Exploring a nanobody interface with a complex I assembly factor

The starting design was a nanobody that sat with all three CDR loops against a patch of strands and flanking helices. Its target was NADH dehydrogenase [ubiquinone] 1 alpha subcomplex assembly factor 3 from Roseobacteraceae, or possibly one domain of it. The structures and binding changes described here all came from computation, with nothing measured in the lab.

Target sequence: MAREGQTMIGQGMQLNEVTFSEARPVDGYGPGFFRVGGVLHNGALLVTATRLSSWGGYEDSASLIALVGTVDVVFIGTGSEIAHIPTALRQKLEEAGLGVEVMNSPAACRTYNVLLSEGRRIALAVLPV

Starting nanobody: QVQLVESGGGLVQPGGSLRLSCAASGFKVKNYSMGWFRQDPGKEREFVAALNPLFGTTAYADSVKGRFTISRDNAKNTLYLQMNNPKPEDTAVYYCARFQSFQGAPKEKNVAYWGQGTQVTVSS

Computed backbone of the complex, before any changes:
């Protein structure tokens, strides 16, 4: 009985990354949190078909660039309202070969779920509402 | 830096064929919705064709369906427009475009980057 997506505080240890045997949709969200595969996660998230982890936001380009070769496009959710992402972040990701699509976080989650269900190679990097 | 450079325009006879190319740099064509527009002087750019790589779908203006084919070569990072059976009405400057979003309608207002354009002239 594994508790996916839970921030694990066991014996002084916290795991910020969860792996999936099957893809899990983002099935809910609210102020400061997301629900992925029925489990709540606080804060910004980075989600793929096989993994979920905390995302460091716009300053954390490294975790996104680590997905080169694994995903083709990253959907960036900007929170409750669409906003511009830093130009340097977009350029760095595009030059590394990733596609970048920017939406508000609810739209990003919905788009991610649709494309995930179609087996597309995508990632979701979302700020909470 | 995103750049789109069209080539392959020129003079073609009705019923012939011509292939336009759009060499892209600064991004991978496999990761973005792209398309072709065309323009007569003094008018808005008119949609011709678009390709959405995430959904594997294409769209065409009614005026070119069955005659024009949009395609890409991911290894060459190049978008193409194959123009078969062109008509004098197809005479225009043709522009390569990268769209802002995968899910927007293929309209001029939804284009993020344009090429410089290449002239196609279909002689009578």
């Amino acid at each position: 009985m594994a508790r996916e997506g839970q921030t694990m505080i066991g014996q002084g240890m916290q795991l910020n990354e969860v792996t999936f045997s099957e893809a899990r949709p983002v099935d809910g969200y609210g102020p400061g949190f997301f629900r992925v595969g029925g489990v709540l996660h606080n804060g910004a998230l980075l989600v793929t078909a096989t993994r979920l982890s905390s995302w460091g936001g716009y300053e954390d380009s490294a975790s996104l660039i680590a997905l080169v070769g694994t995903v083709d496009v990253v959907f960036i959710g900007t929170g409750s309202e669409i906003a511009h992402i830093p130009t340097a972040l977009r350029q760095k990701l595009e030059e590394a070969g990733l596609g970048v699509e920017v939406m508000n976080s609810p739209a990003a989650c919905r788009t991610y779920n649709v494309l995930l269900s179609e087996g597309r190679r995508i990632a979701l990097a979302v700020l909470p509402v | 830096q995103v750049q789109l450079v069209e080539s392959g325009g020129g003079l073609v006879q009705p019923g012939g064929s011509l292939r336009l190319s759009c060499a892209a740099s600064g991004f991978k064509v496999k990761n973005y919705s792209m398309g072709w527009f065309r323009q007569d002087p003094g008018k808005e750019r008119e949609f011709v064709a678009a390709l959405n790589p995430l959904f594997g779908t294409t769209a065409y203006a009614d005026s070119v369906k069955g005659r024009f084919t949009i395609s890409r070569d991911n290894a060459k990072n190049t978008l193409y427009l194959q123009m078969n059976n062109p008509k004098p009405e197809d005479t225009a400057v043709y522009y390569c475009a990268r769209f802002q979003s995968f899910q927007g309608a293929p309209k001029e207002k939804n284009v993020a980057y344009w090429g410089q354009g290449t002239q196609v002239t279909v002689s009578s």

Residues are numbered sequentially along each chain, without an antibody scheme. In CDR1, Lys30 formed a salt bridge with target Asp72, Asn31 hydrogen bonded to the target's backbone, and Tyr32 to target Glu94. In CDR2, Leu54 and Phe55 lay against the target's Val73 and Leu115, respectively. In CDR3, Arg98 paired with target Glu94, while Ser101 and Phe102 held target Glu101. This design was the first template, and any mutant that ranked higher took over that role.

Changing phenylalanine 102 to leucine in CDR3 was predicted to be harmless, with no real gain. Leucine lost the ring's contact with target Phe75 but kept the backbone hydrogen bond to target Glu101, and the binder's Leu54 picked up target Leu115. The ring seemed dispensable, though the template stayed as it was.

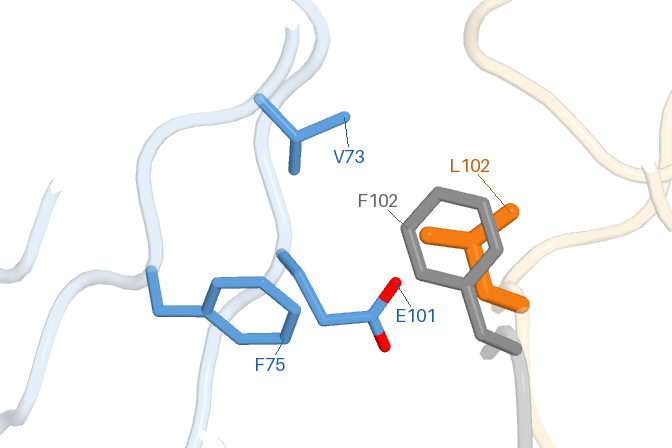
Phenylalanine 102 (old side chain, gray) to leucine (new, orange), with target Val73, Phe75 and Glu101 in blue. Each close-up shows one of several predicted models, with close polar atoms joined by dashes; a bond that most other predictions lack is treated as absent in the text.

Mutating asparagine 31 to tyrosine in CDR1 sharply decreased predicted affinity. The asparagine had hydrogen bonded to the backbone of target Asp72 and Gly97 while nestling against Val73 and Gly99. The mutant could not be placed reliably, perhaps because a large ring could not fit so close to the target's main chain.

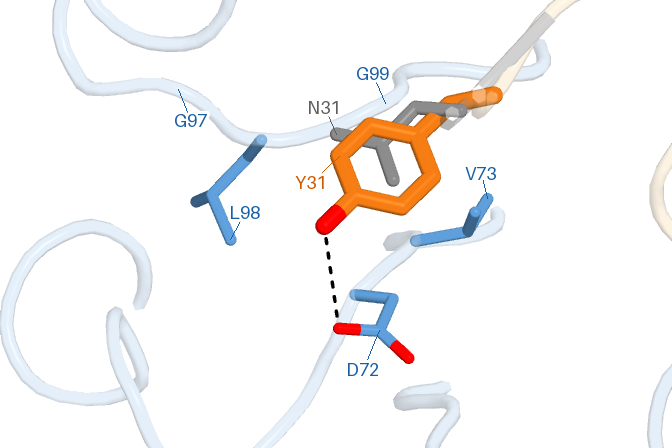
Asparagine 31 to tyrosine, with target Asp72, Val73, Gly97 and Gly99.

The phenylalanine 55 to leucine mutant, in CDR2, was expected to be a stronger binder and became the template. Phenylalanine had touched target Leu115 and Glu118 and made a backbone hydrogen bond to Arg120, whereas leucine only grazed Arg120. Those losses do not explain a gain, although removing the ring may have let neighboring side chains settle better.

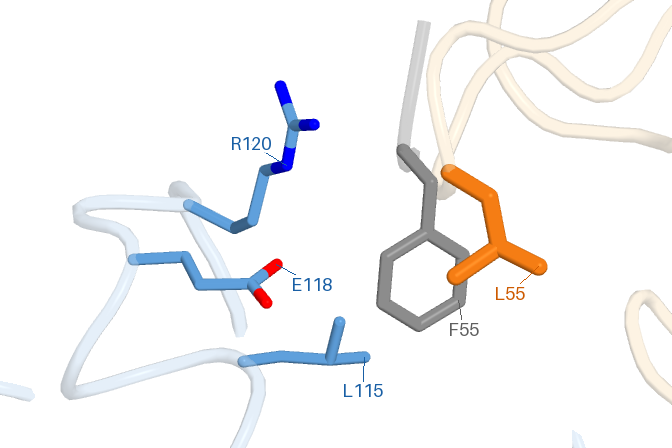
Phenylalanine 55 to leucine, with target Leu115, Glu118 and Arg120.

Next door, leucine 54 to tyrosine was predicted to be very harmful. In the new template, the leucine rested on the target's hydrophobic Val73 and Phe75, and its backbone bonded to target Arg120. Tyrosine gave no dependable binding arrangement, possibly because its length and polar tip suited this greasy spot poorly.

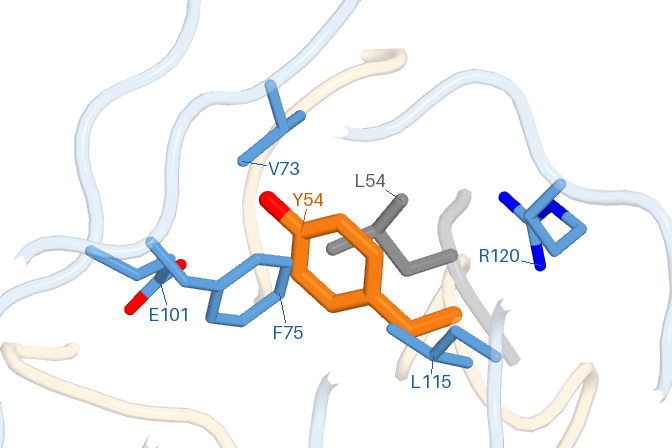
Leucine 54 to tyrosine, with target Val73, Phe75, Leu115 and Arg120.

Leucine 54 to tryptophan also ranked far lower. No convincing complex emerged to replace the leucine's fit against target Val73 and Phe75. Tryptophan is largely hydrophobic, so shape and bulk were likelier problems than polarity alone.

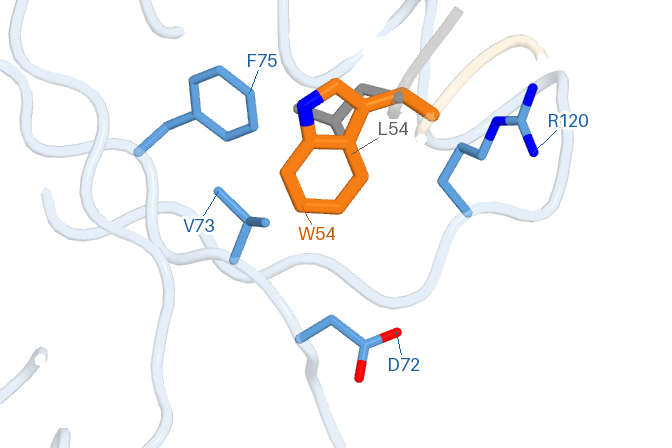
Leucine 54 to tryptophan, laid onto the earlier design's pose, with target Asp72, Val73, Phe75 and Arg120.

Replacing phenylalanine 102 with tryptophan was expected to reduce affinity greatly. Both rings touched target Phe75, Glu101, Thr111 and Leu115, and the backbone bond to Glu101 survived, so the contacts did not account for the drop. Since leucine had been tolerated here, the position may have had an upper size limit.

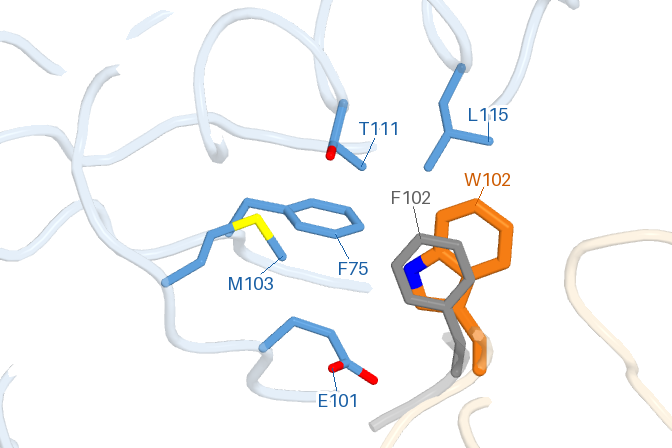
Phenylalanine 102 to tryptophan, with target Phe75, Glu101, Thr111 and Leu115.

The leucine 55 to glutamine mutant was expected to be a weaker binder. Glutamine brushed target Arg120 as lightly as leucine had, but the binder's Phe102 lost touch with target Thr111. Position 55 may have worked indirectly, with a modest hydrophobic side chain supporting its neighbors best.

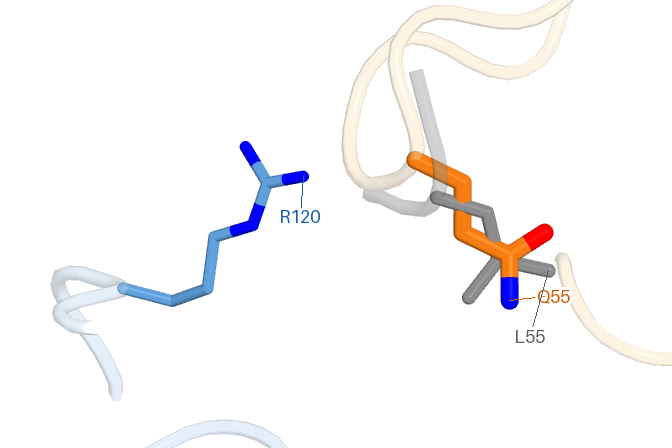
Leucine 55 to glutamine, beside target Arg120.

One mutant combined asparagine 31 to isoleucine, tyrosine 32 to valine, leucine 54 to tryptophan and glutamine 103 to valine. Its predicted affinity fell steeply, and its position on the target was uncertain. It removed the CDR1 side chains that hydrogen bonded to the target's backbone and Glu94, but Trp54 had already ranked far lower alone, so the other mutations could not be judged.

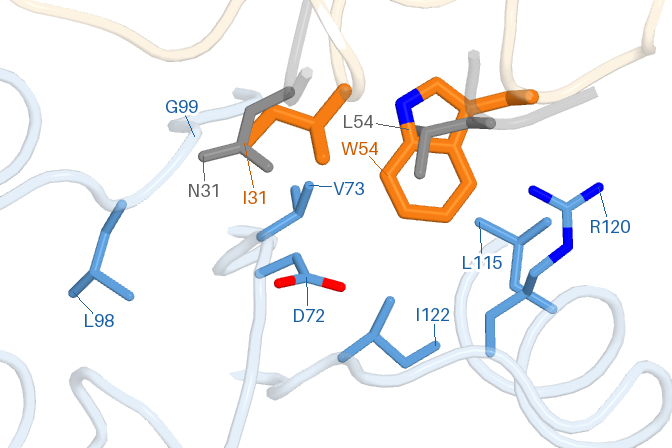
Leucine 54 to tryptophan and asparagine 31 to isoleucine, with target Asp72, Val73, Gly99, Leu115 and Arg120.

Glutamine 103 to phenylalanine, in CDR3, increased predicted affinity and was carried forward. Glutamine had only skimmed target Met103 and Thr111, while the ring settled against both, along with Phe75 and Glu101. The binder's Phe102 traded target Phe75 and Thr111 for Val73, which its Asn31 no longer touched. The new ring probably covered a largely hydrophobic patch better than the polar amide could.

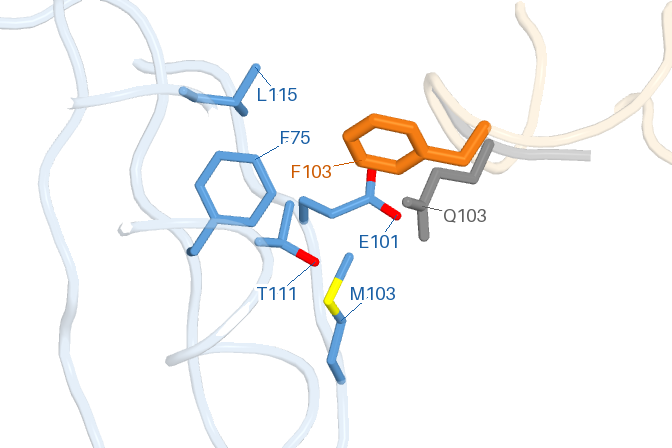
Glutamine 103 to phenylalanine, with target Phe75, Glu101, Met103 and Thr111.

Turning leucine 54 into isoleucine was predicted to be strongly harmful. The leucine now lay against target Phe75 and Leu115, but isoleucine met Val73 instead, keeping the backbone bond to Arg120. In CDR3, Phe102 regained target Phe75 and Phe103 lost target Glu101. These isomers differ in where they branch, which suggested that exact shape mattered.

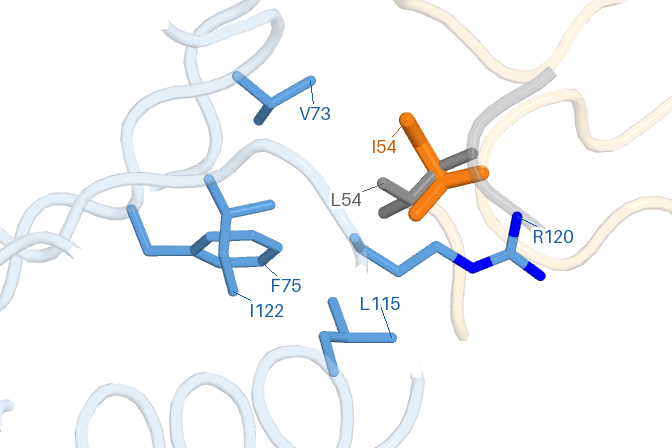
Leucine 54 to isoleucine, with target Val73, Phe75, Leu115 and Arg120.

A mutant with phenylalanine 27 to leucine, lysine 30 to glycine, serine 101 to proline and phenylalanine 102 to leucine ranked far lower. It had no reliable docked structure. Glycine could not keep the salt bridge to target Asp72, and proline lacked serine's hydroxyl for bonding to target Glu101. Either loss might have mattered, but neither was tested alone.

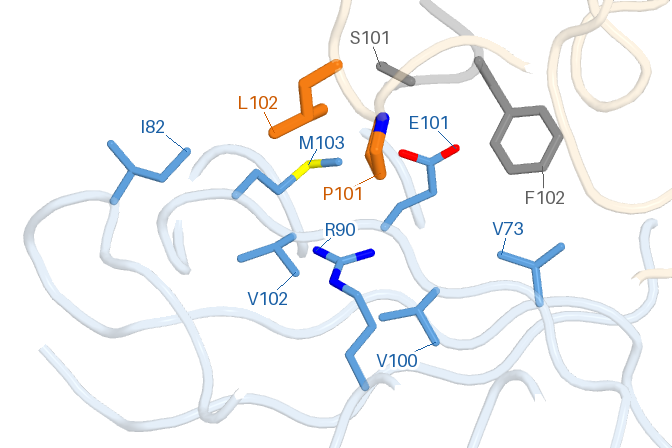
Serine 101 to proline and phenylalanine 102 to leucine, with target Val73, Val100, Glu101 and Met103.

Leucine 54 to phenylalanine was expected to give a much weaker binder. The ring kept the leucine's contacts with target Phe75 and Leu115 and its backbone bond, while adding packing against Val73, Arg120 and Ile122. Broader contact offered no explanation for the loss, though the ring may have been crowded in this template.

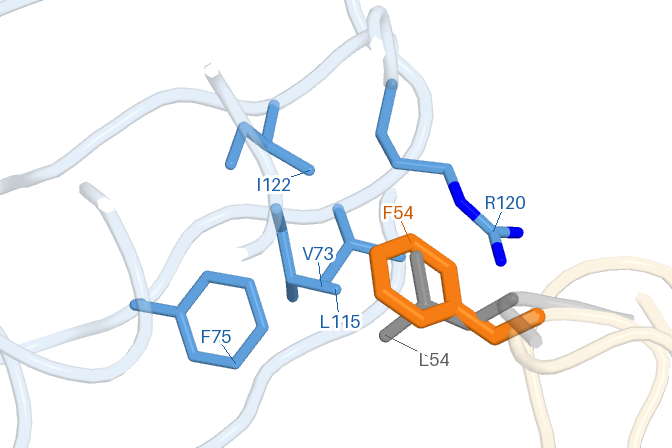
Leucine 54 to phenylalanine, with target Val73, Phe75, Leu115, Arg120 and Ile122.

With glycine 104 changed to alanine in CDR3, predicted affinity decreased. Neither residue made lasting contact with the target. Glycine allows backbone angles that alanine disfavors, so the effect may have come through loop shape.

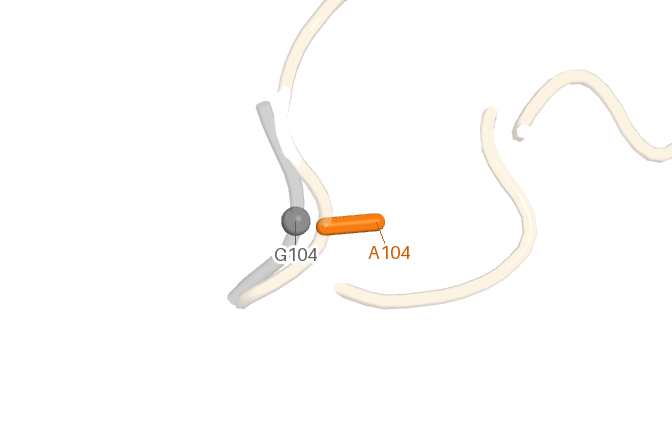
Glycine 104 to alanine, with no target residue close enough to draw.

Phenylalanine 103 to glutamate was expected to reduce affinity substantially. The ring's contacts with target Phe75, Glu101, Met103 and Thr111 vanished, and the binder's Phe102 swung from target Val73 to Phe75, Thr111 and Leu115. A negative charge was presumably unwelcome on a hydrophobic patch bordered by the target's own glutamate.

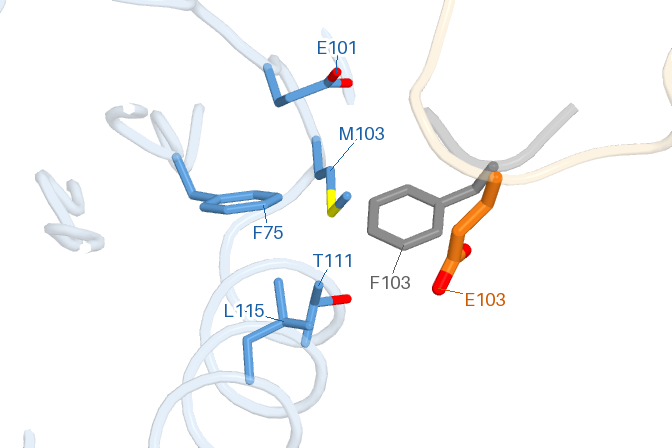
Phenylalanine 103 to glutamate, with target Phe75, Glu101, Met103 and Thr111.

Another mutant brought together glycine 26 to tyrosine, leucine 54 to phenylalanine, phenylalanine 102 to leucine and glycine 104 to alanine. It ranked higher and became the template. In CDR1, Tyr26 leaned on target Glu95, which glycine had scarcely reached. Phe54 spread over target Val73, Leu115, Arg120 and Ile122, leaving Phe75. Leu102 kept its predecessor's contacts with target Val73 and Glu101, and Ala104 stayed clear of the target. Elsewhere, the binder's Gln1 lost a backbone bond to target Glu95, and its Phe103 lost contact with target Glu101.

Individually, Phe54 and Ala104 had been predicted to be harmful and Leu102 harmless, while Tyr26 was never tried alone. Shrinking the binder's residue 102 may have made room for a ring at 54, since both reached target Val73, but no single mutation could be given the credit.

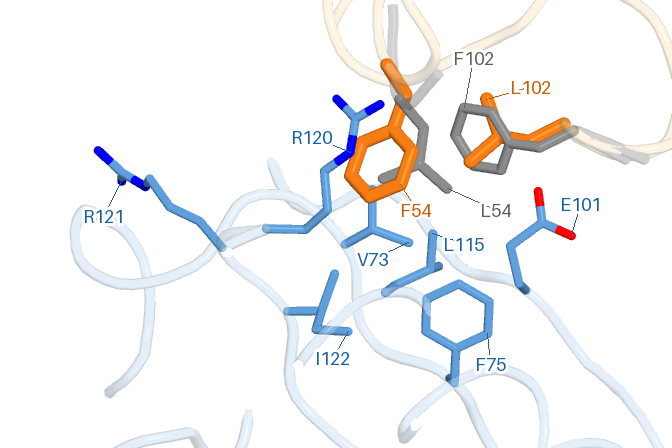
Leucine 54 to phenylalanine and phenylalanine 102 to leucine, with target Val73, Glu101, Leu115, Arg120 and Ile122.

Lysine 28 to arginine, in CDR1, left predicted affinity essentially unchanged and was not kept. Both long, positive side chains lay against target Gly97, and arginine found no new partner.

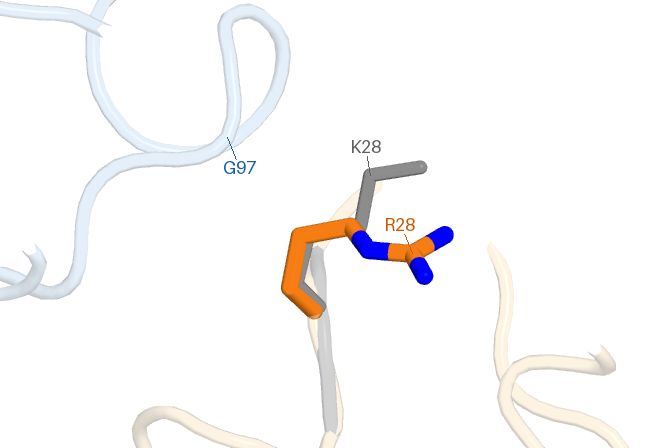
Lysine 28 to arginine, beside target Gly97.

Combining tyrosine 26 to phenylalanine, tyrosine 32 to phenylalanine, leucine 55 to phenylalanine and serine 101 to arginine was predicted to be highly harmful. No trustworthy complex resulted. The mutant removed the Tyr32 hydroxyl, a hydrogen-bonding group beside target Glu94, undid the earlier change at 55, and put a long side chain where serine had bonded to target Glu101. Their separate effects remained unknown.

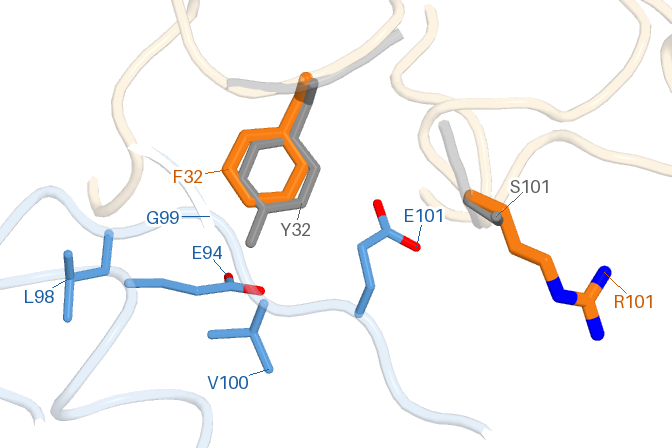
Tyrosine 32 to phenylalanine and serine 101 to arginine, with target Glu94, Gly99, Val100 and Glu101.

The serine 101 to aspartate mutant ranked far lower. A hydrogen bond to target Glu101 gave way to two negative charges side by side. Their repulsion probably disturbed CDR3, since Leu102 lost target Val73 and Phe103 lost target Met103.

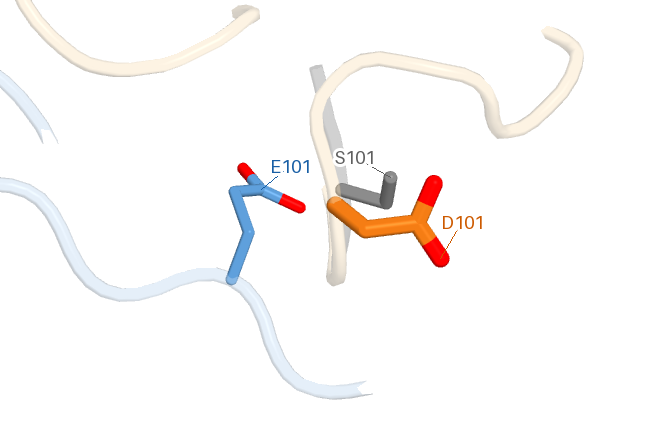
Serine 101 to aspartate, beside target Glu101.

The best design overall carried Tyr26, Phe54, Leu55, Leu102, Phe103 and Ala104. It ranked far higher than the start, and its interface was predicted with confidence.

Final nanobody: QVQLVESGGGLVQPGGSLRLSCAASYFKVKNYSMGWFRQDPGKEREFVAALNPFLGTTAYADSVKGRFTISRDNAKNTLYLQMNNPKPEDTAVYYCARFQSLFAAPKEKNVAYWGQGTQVTVSS

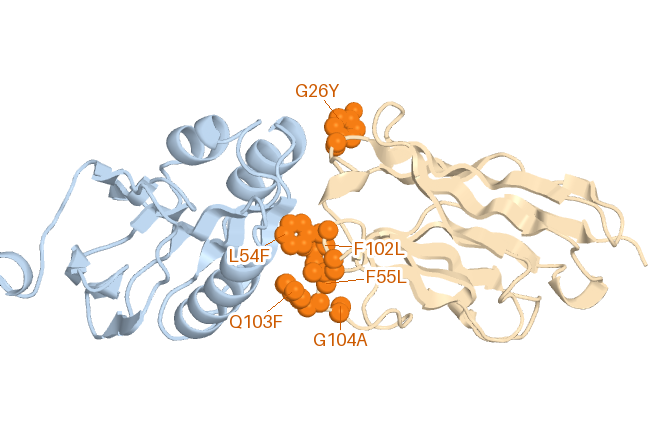
The final complex, with the target pale blue, the binder pale orange and side chains that differ from the start as orange spheres.

For this target, the predictions favored a closely fitted hydrophobic core with polar anchors around it. The core wanted an aromatic ring at binder position 103, over target Phe75, Met103 and Thr111, and leucine at binder position 55. Binder positions 54 and 102, both near target Val73, were best considered together. Leucine at 54 suited phenylalanine at 102, and the reverse pairing ranked higher when accompanied by Tyr26 and Ala104.

The anchors that persisted were binder Lys30 against target Asp72, Asn31 against the target's backbone, Tyr32 and Arg98 against target Glu94, and Ser101 against target Glu101. Backbone bonds from binder positions 54 and 102 also endured. On the binder, the predictions argued against acidic residues at 101 or 103, tyrosine at 31, glutamine at 55, tryptophan at 102, and tyrosine, tryptophan or isoleucine at 54.